Researcher: The target is a short chain dehydrogenase from Pseudonocardiaceae, possibly just one domain of it: MAIRRALVLGGAGMLTGCAERLVAGGWHVVLPCRHYAPLAADHHTGNGKAIWVEVDWTRPQVLATKAARVLGAPADLLITWLPDDTLPPTLRAVEPLLAPGAPVVEAHAARDRWPTPLPNHPTHHVVLTPIGYAGRTRRPTPTEITEGILHATDRALAAVQ

The starting design is a 63-residue minibinder: MKAIYEFDNEGAKLINETIEAMEKKGIPLPRFKSKAEQYEYLAMIVSTPEGRKKLEEFHRKLQ

In silico complex, binder last:
């Protein structure tokens, strides 16, 4: 009866769908919120739950300290969707919170360079703005985002086995 | 048309190293409007086994 823990780091609620699906799957999910949500200190569905922590993305060590307190044990999964200037310092700050070999799923928009991965954690990258017909990309829908990230998550978790 | 590409750490490393090698050798990149477009194209390439293999061969030739 091992509790699986996920740290889900995305701006502006962009990863809410992923968090909801993980909670439905029995995960304990810790995710950031810039503003206190009046209805949700916790969200429970069956054995899963979600816990929001207040975040200031310019102070990733403070986020890491708060997340560590509510995780209660190392995280078995990290999912991120963060801007280029925010992602590297956040990864460094939260790396100590991760279980040994825990996979990382990094969602990205188009970038000038892909970030360097955490060397001790297998990382799956998900690009959210692909090239489309007629030279224009369309933006994926919220459902496509959730499904794409969770597909990569399933593959990442399977690879650790 | 696929909306999302995915690849592992080795794919990311291959993309970064290939672009760096091309820049060091002064190989022109005439087709892309931006570096972001170039990186996205290579992400599409490494997201498949066939594309990954071809890019590995190209990178090796850039030695």
């Amino acid at each position: 009866m091992a509790i699986r823990r996920a740290l889900v780091l995305g701006g502006a609620g962009m990863l809410t769908g992923c968090a909801e699906r993980l909670v439905a799957g029995g995960w304990h999910v810790v995710l950031p919120c810039r503003h206190y949500a009046p209805l949700a200190a916790d969200h429970h569905t069956g054995n899963g739950k979600a816990i929001w922590v207040e975040v200031d993305w310019t102070r990733p060590q403070v986020l890491a300290t708060k997340a560590a307190r509510v995780l209660g044990a190392p995280a078995d999964l990290l999912i991120t969707w963060l801007p280029d200037d925010t992602l590297p310092p956040t990864l460094r700050a939260v790396e100590p919170l991760l279980a040994p070999g825990a996979p990382v799923v990094e969602a990205h928009a188009a970038r000038d360079r892909w970030p360097t991965p955490l060397p001790n954690h297998p990382t799956h990258h998900v690009v959210l703005t692909p090239i489309g017909y007629a030279g224009r990309t369309r933006r994926p829908t919220p459902t496509e985002i959730t499904e794409g990230i969770l597909h990569a998550t399933d593959r990442a978790l399977a690879a650790v086995q | 048309m696929k909306a999302i590409y995915e690849f592992d750490n080795e794919g990311a490393k291959l993309i970064n190293e290939t672009i760096e090698a091309m820049e060091k050798k002064g190989i022109p990149l005439p087709r892309f409007k931006s570096k972001a477009e170039q990186y996205e194209y290579l992400a599409m390439i490494v997201s498949t086994p066939e594309g990954r293999k071809k890019l590995e061969e190209f990178h090796r030739k850039l030695q």

How does it sit?

Modeller: Every structure and outcome here is predicted, not measured. The binder's strand pairs with a target strand, Y5 and F7 making backbone hydrogen bonds to the target's V127 and H125. From the binder's first helix, N9 bonds to the target's T123, I15 and N16 meet its W114, and E20 forms a salt bridge with its R113. The second helix adds Y39 and E40. Each mutant is compared with the template, the best design so far.

Researcher: What about F to R at position 7, with I to N at position 15?

Modeller: Predicted binding is sharply reduced, and no reliable pose emerges. In the template, both residues lie against the target's W114, and F7 also touches H125 and V127. Charged and polar replacements probably suit that ring-rich surface poorly.

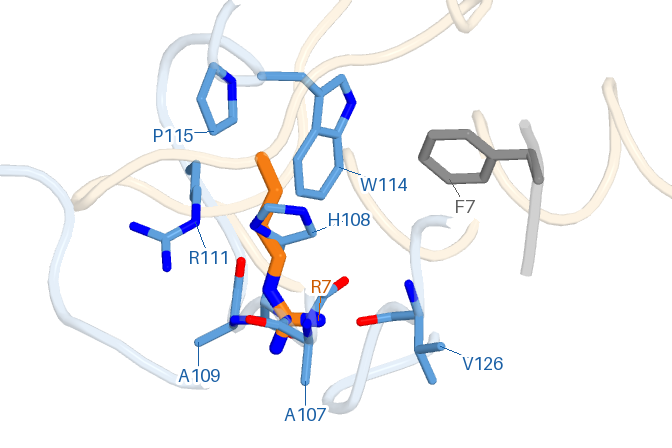
F to R at position 7, overlaid on the template's pose near the target's H108 and W114, with the old side chain gray, the new orange and target residues blue. Each close-up shows one of several predicted models, with close polar atoms joined by dashes; the discussion ignores those that don't recur across predictions.

Researcher: And E to D at position 6, with G to A at position 11?

Modeller: Computed binding is essentially unchanged, so the template stays. The shorter acid keeps the salt bridge to the target's R155 and hydrogen-bonds to H124 instead of H151. Position 11 makes no lasting contact either way.

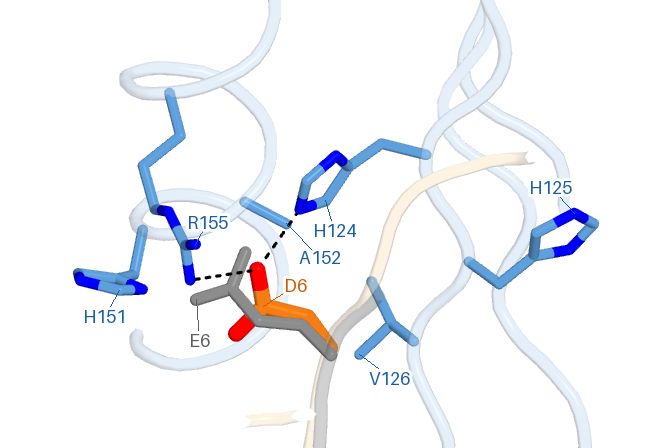
E to D at position 6, with the target's H124, H151 and R155.

Researcher: Take A to F at position 3, F to Y at position 7 and N to F at position 9.

Modeller: Computed binding goes far down, with no trustworthy placement. Phenylalanine cannot make N9's side-chain hydrogen bonds to the target's T123 and H125, tyrosine adds a hydroxyl at a packed site, and position 3 grows much bulkier. Any of these could be responsible.

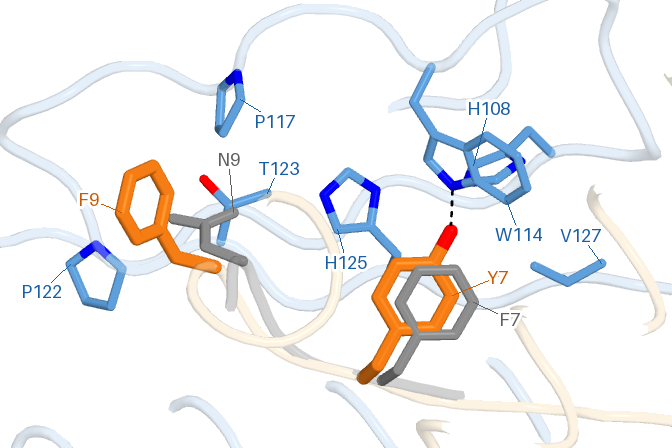
F to Y at position 7 and N to F at position 9, near the target's W114, T123 and H125.

Researcher: What of F to I at position 7 and N to K at position 9?

Modeller: The pair is predicted to be very harmful, and the pose is uncertain. Isoleucine is hydrophobic but lacks a flat ring to lay against the target's W114 and H125. Lysine puts a long, charged chain where a compact amide bonded to T123.

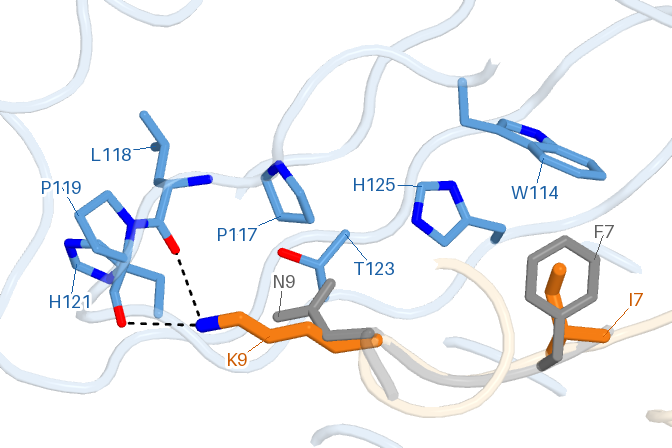
F to I at position 7 and N to K at position 9, near the target's W114, P117 and T123.

Researcher: Suppose F to I at position 7 comes with M to G at position 1.

Modeller: Predicted binding is reduced, again without a dependable pose. The binder's M1 has no stable target contact in the template, so suspicion falls on the missing ring, though this mutant doesn't isolate it.

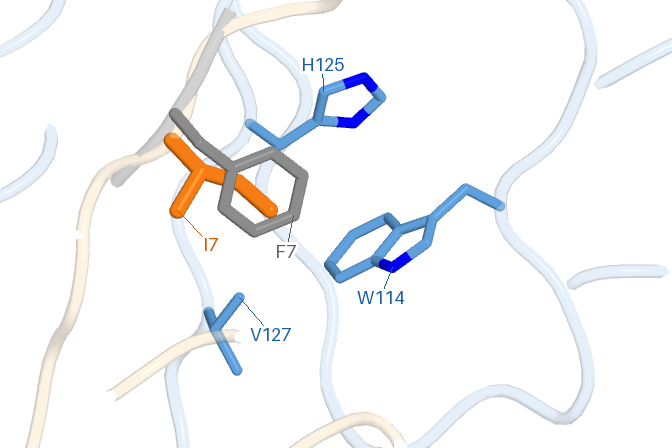
F to I at position 7, with the target's W114, H125 and V127.

Researcher: How about I to M at position 4 and N to Q at position 9?

Modeller: Predicted binding is improved, and this becomes the template. I4 touched only the target's L128, whereas flexible methionine also reaches V126 and G148, spanning the target's strand and helix. Q9 gives up bonds to the target's H121 and H125 but still bonds to the T123 backbone, and rests on P117 and P122. The wider packing may explain the gain.

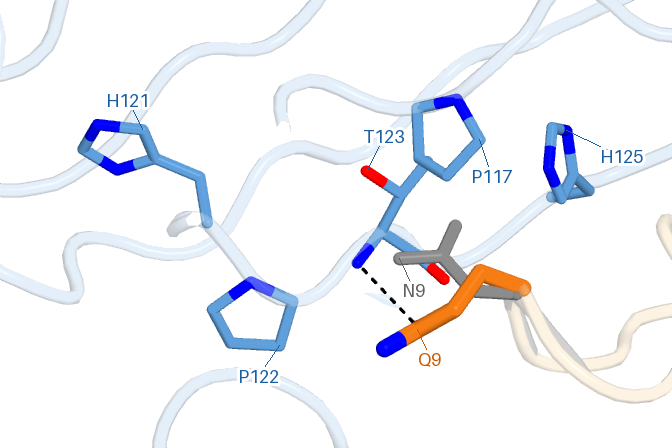
N to Q at position 9, with the target's P117, P122 and T123.

Researcher: Consider Y to L at position 5, Q to D at position 9 and Y to F at position 39.

Modeller: Computed binding drops steeply. L5 keeps the strand pairing, and D9 even adds a bond to the target's H125. But F39 lacks the hydroxyl that bonded to the backbone of the target's D112, and the binder's N16 loses its bond to W114. A looser hold on that loop is one plausible cause.

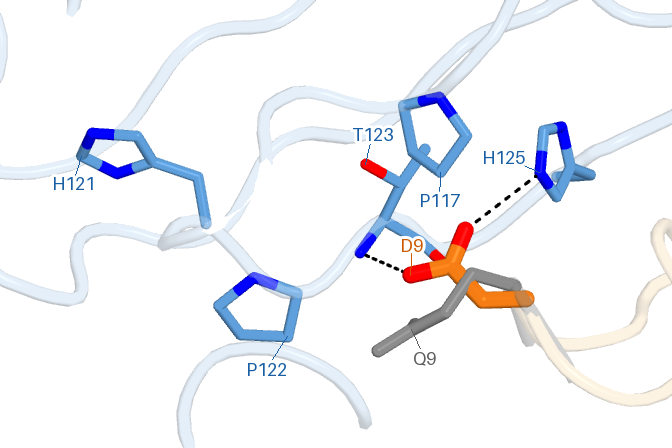
Q to D at position 9, with the target's P117, T123 and H125.

Researcher: What happens with N to Y at position 16 and A to L at position 36?

Modeller: Predicted binding is greatly reduced. Y16 still touches the target's W114 but loses the bond to its backbone. L36 leans on the target's R111 and drops A36's backbone bond to D112, while the binder's E20 loses its salt bridge. Bulk seems a poor substitute for those polar links.

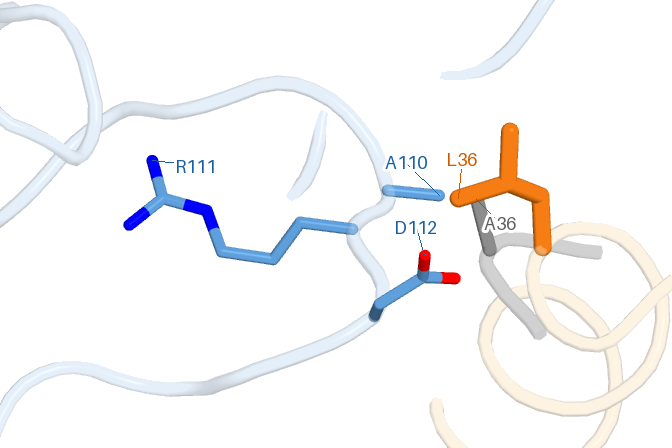
A to L at position 36, with the target's A110, R111 and D112.

Researcher: And M to Y at position 4, with K to E at position 35?

Modeller: Computed binding goes down. Tyrosine touches the same target residues as methionine, but E35 puts a negative charge near the target's D112. That repulsion may disturb the loop, since the binder's N16 also loses its bond to W114.

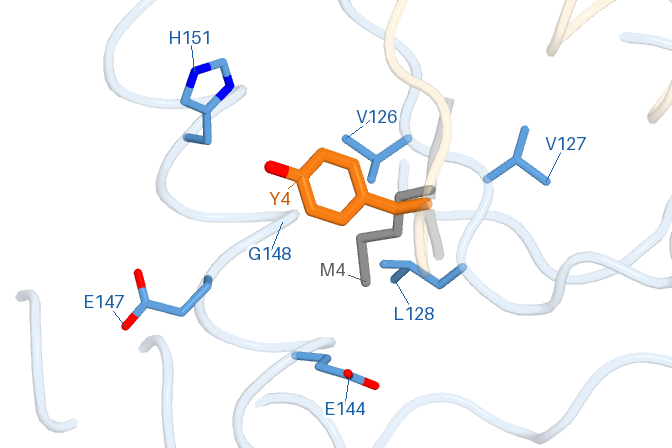
M to Y at position 4, with the target's V126, L128 and G148.

Researcher: What about A to G at position 3, A to K at position 36 and E to L at position 40?

Modeller: Predicted binding is greatly improved, making this the new template. G3 trades packing on the target's P140 for a backbone hydrogen bond with T129, extending the pairing, and the binder's M1 settles on the target's E147, G148 and H151. K36 keeps the backbone bond to the target's D112 and adds packing on R111. L40 only grazes the target, where E40 lay on P130. No single swap can take the credit.

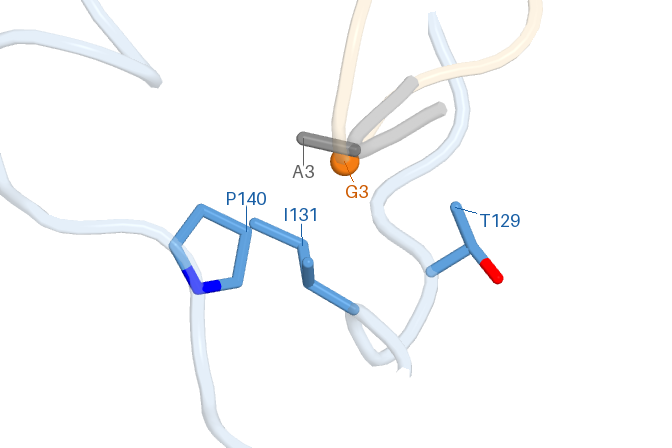
A to G at position 3, with the target's T129, I131 and P140.

Researcher: How do N to S at position 16 and K to R at position 36 fare?

Modeller: They are predicted to be very harmful. Serine, apparently too short, hardly reaches the target's W114 and loses the bond to its backbone. R36 shifts to the target's A110 and gives up the D112 bond, so both helices lose a link to this loop.

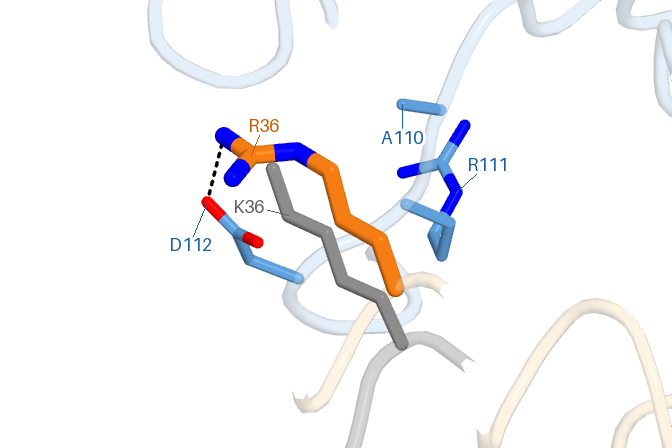
K to R at position 36, with the target's A110, R111 and D112.

Researcher: Take F to Y at position 7 with N to D at position 16.

Modeller: Computed binding goes far down, leaving no credible pose. Tyrosine's hydroxyl may not fit beside the target's W114 and H125. Aspartate matches asparagine's size but lacks the amide NH2, a likely donor to the W114 backbone.

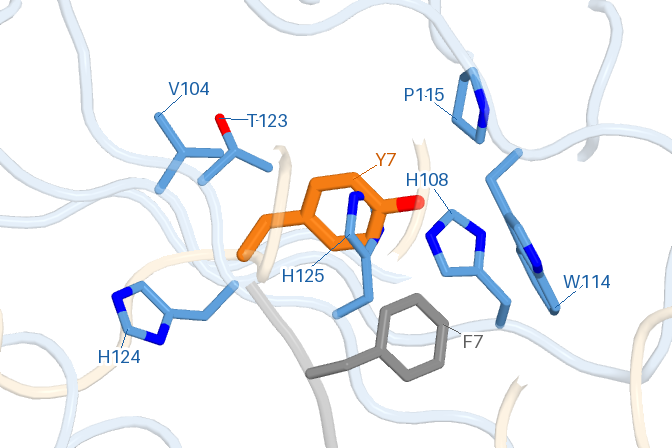
F to Y at position 7, overlaid on the template's pose near the target's H108, W114 and H125.

Researcher: What of F to W at position 7, D to P at position 8 and A to L at position 43?

Modeller: Predicted binding is much reduced, and the placement is unresolved. Tryptophan and leucine could both crowd the target's W114. D8 only brushes the target, but proline there removes a backbone NH and could distort the binder's strand.

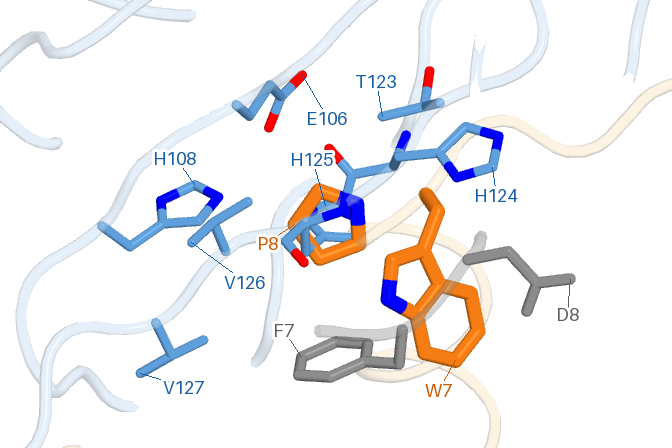
F to W at position 7 and D to P at position 8, overlaid on the template's pose near the target's H124, H125 and V127.

Researcher: And Y to T at position 5, with E to Q at position 6?

Modeller: Computed binding falls heavily, with no reliable pose. Glutamine cannot form E6's salt bridge to the target's R155, and threonine offers less surface than Y5 to lay on T129. Either could matter.

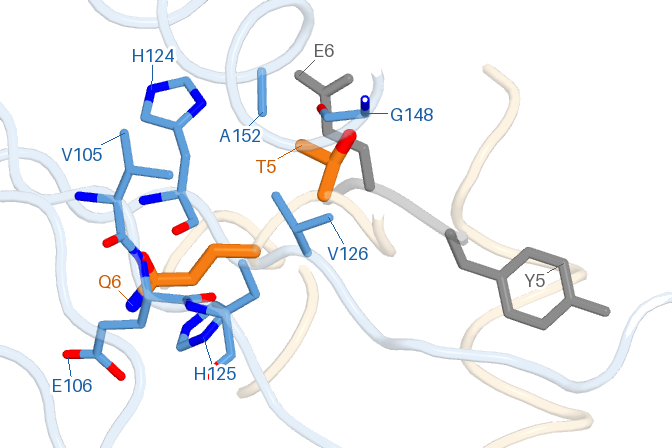
Y to T at position 5 and E to Q at position 6, overlaid on the template's pose near the target's H124, V126 and A152.

Researcher: Consider M to L at position 4, A to P at position 12 and K to Q at position 36.

Modeller: The set is predicted to be harmful. Leucine misses the target's V127, I145 and I149, which methionine reaches in this template. Q36 loses the bond to the target's D112. P12 still touches the target's W114 but may bend the binder's helix, as N16 comes away from the loop.

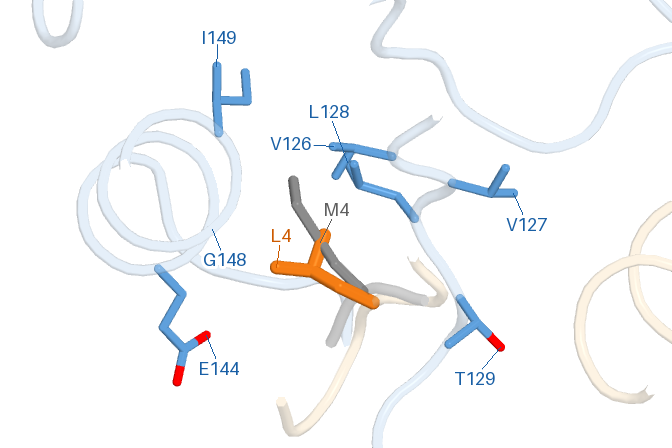
M to L at position 4, with the target's V126, L128 and G148.

Researcher: How about G to A at position 3, M to I at position 4 and Q to S at position 9?

Modeller: Predicted binding is reduced. A3 keeps the bond to the target's T129, so that bond doesn't require glycine. Isoleucine reaches only the target's L128 and G148, serine loses packing on P122 and T123, and the binder's M1 leaves the target helix. Thinner packing is the likely cost.

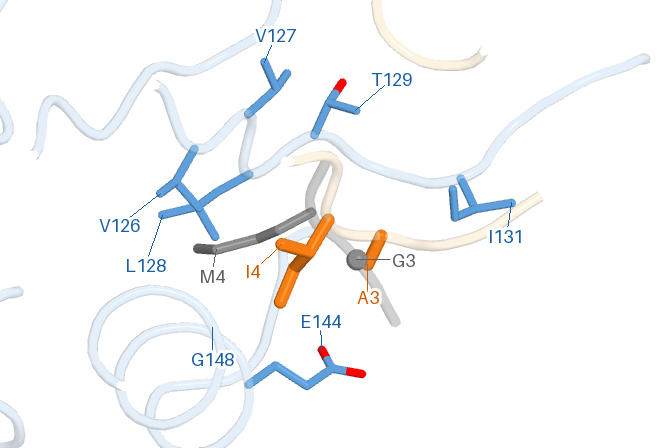
G to A at position 3 and M to I at position 4, with the target's L128, T129 and G148.

Researcher: What happens with Y to I at position 5 and F to V at position 32?

Modeller: Computed binding goes up, and the mutant becomes the template. Isoleucine, whose branched shape suits strands, keeps the backbone bond to the target's V127 and now packs against it as well as T129. The binder's A43 also meets the target's W114. Position 32 has no lasting contact, though an indirect effect is possible.

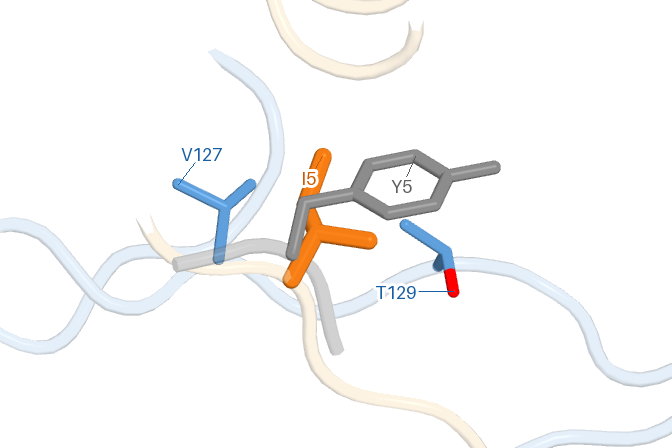
Y to I at position 5, with the target's V127 and T129.

Researcher: And G to H at position 3, N to E at position 16 and E to K at position 20?

Modeller: Predicted binding is strongly reduced. H3 keeps the bond to the target's T129 and touches P140, but the binder's M1 loses packing. E16 bonds to the target's W114, though no longer to its backbone, and K20 forfeits the salt bridge with R113. The hold on that loop probably suffers.

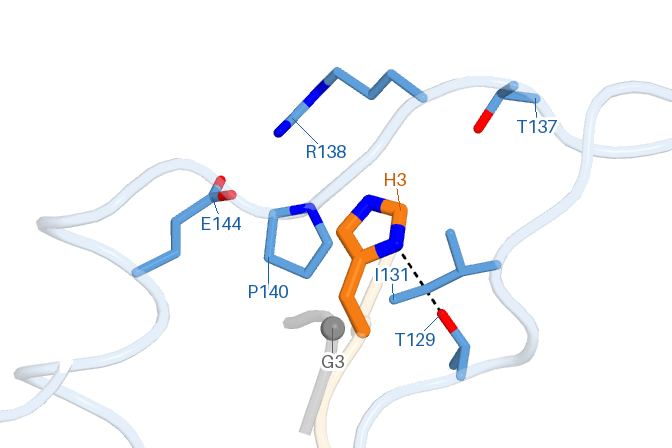
G to H at position 3, with the target's T129, I131 and P140.

Researcher: Which design is best overall?

Modeller: The current template, with a confident pose and predicted binding far better than the start. It carries forward G3, M4, I5, Q9, V32, K36 and L40: MKGMIEFDQEGAKLINETIEAMEKKGIPLPRVKSKKEQYLYLAMIVSTPEGRKKLEEFHRKLQ

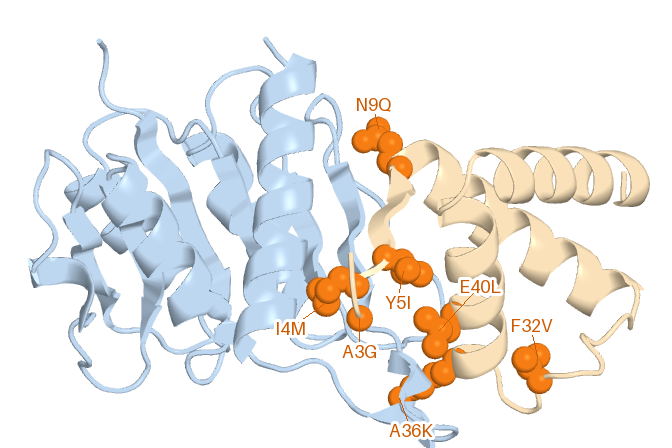
The final complex, target pale blue and binder pale orange, with side chains that differ from the start as orange spheres.

Researcher: So what does this target want from a binder?

Modeller: Swaps always come in groups, so individual preferences are inferences. The predictions favor backbone pairing from binder positions 3, 5, 7 and 9 to the target's T129, V127, H125 and T123. Along that stretch, they favor a small residue at 3, methionine at 4 reaching the target's helix, isoleucine at 5, an acid at 6 facing R155, phenylalanine at 7 and glutamine at 9.

At the target's R111 to W114 loop, they favor the binder's hydrophobic I15, the amide of N16, the acidic E20, K36 and Y39. Every mutant replacing F7 or N16 has much or plainly lower predicted binding, so both are best kept. The predictions also argue against proline at 8 or 12, an acid at 35 beside the target's D112, and removing the negative charge at 6 or 20.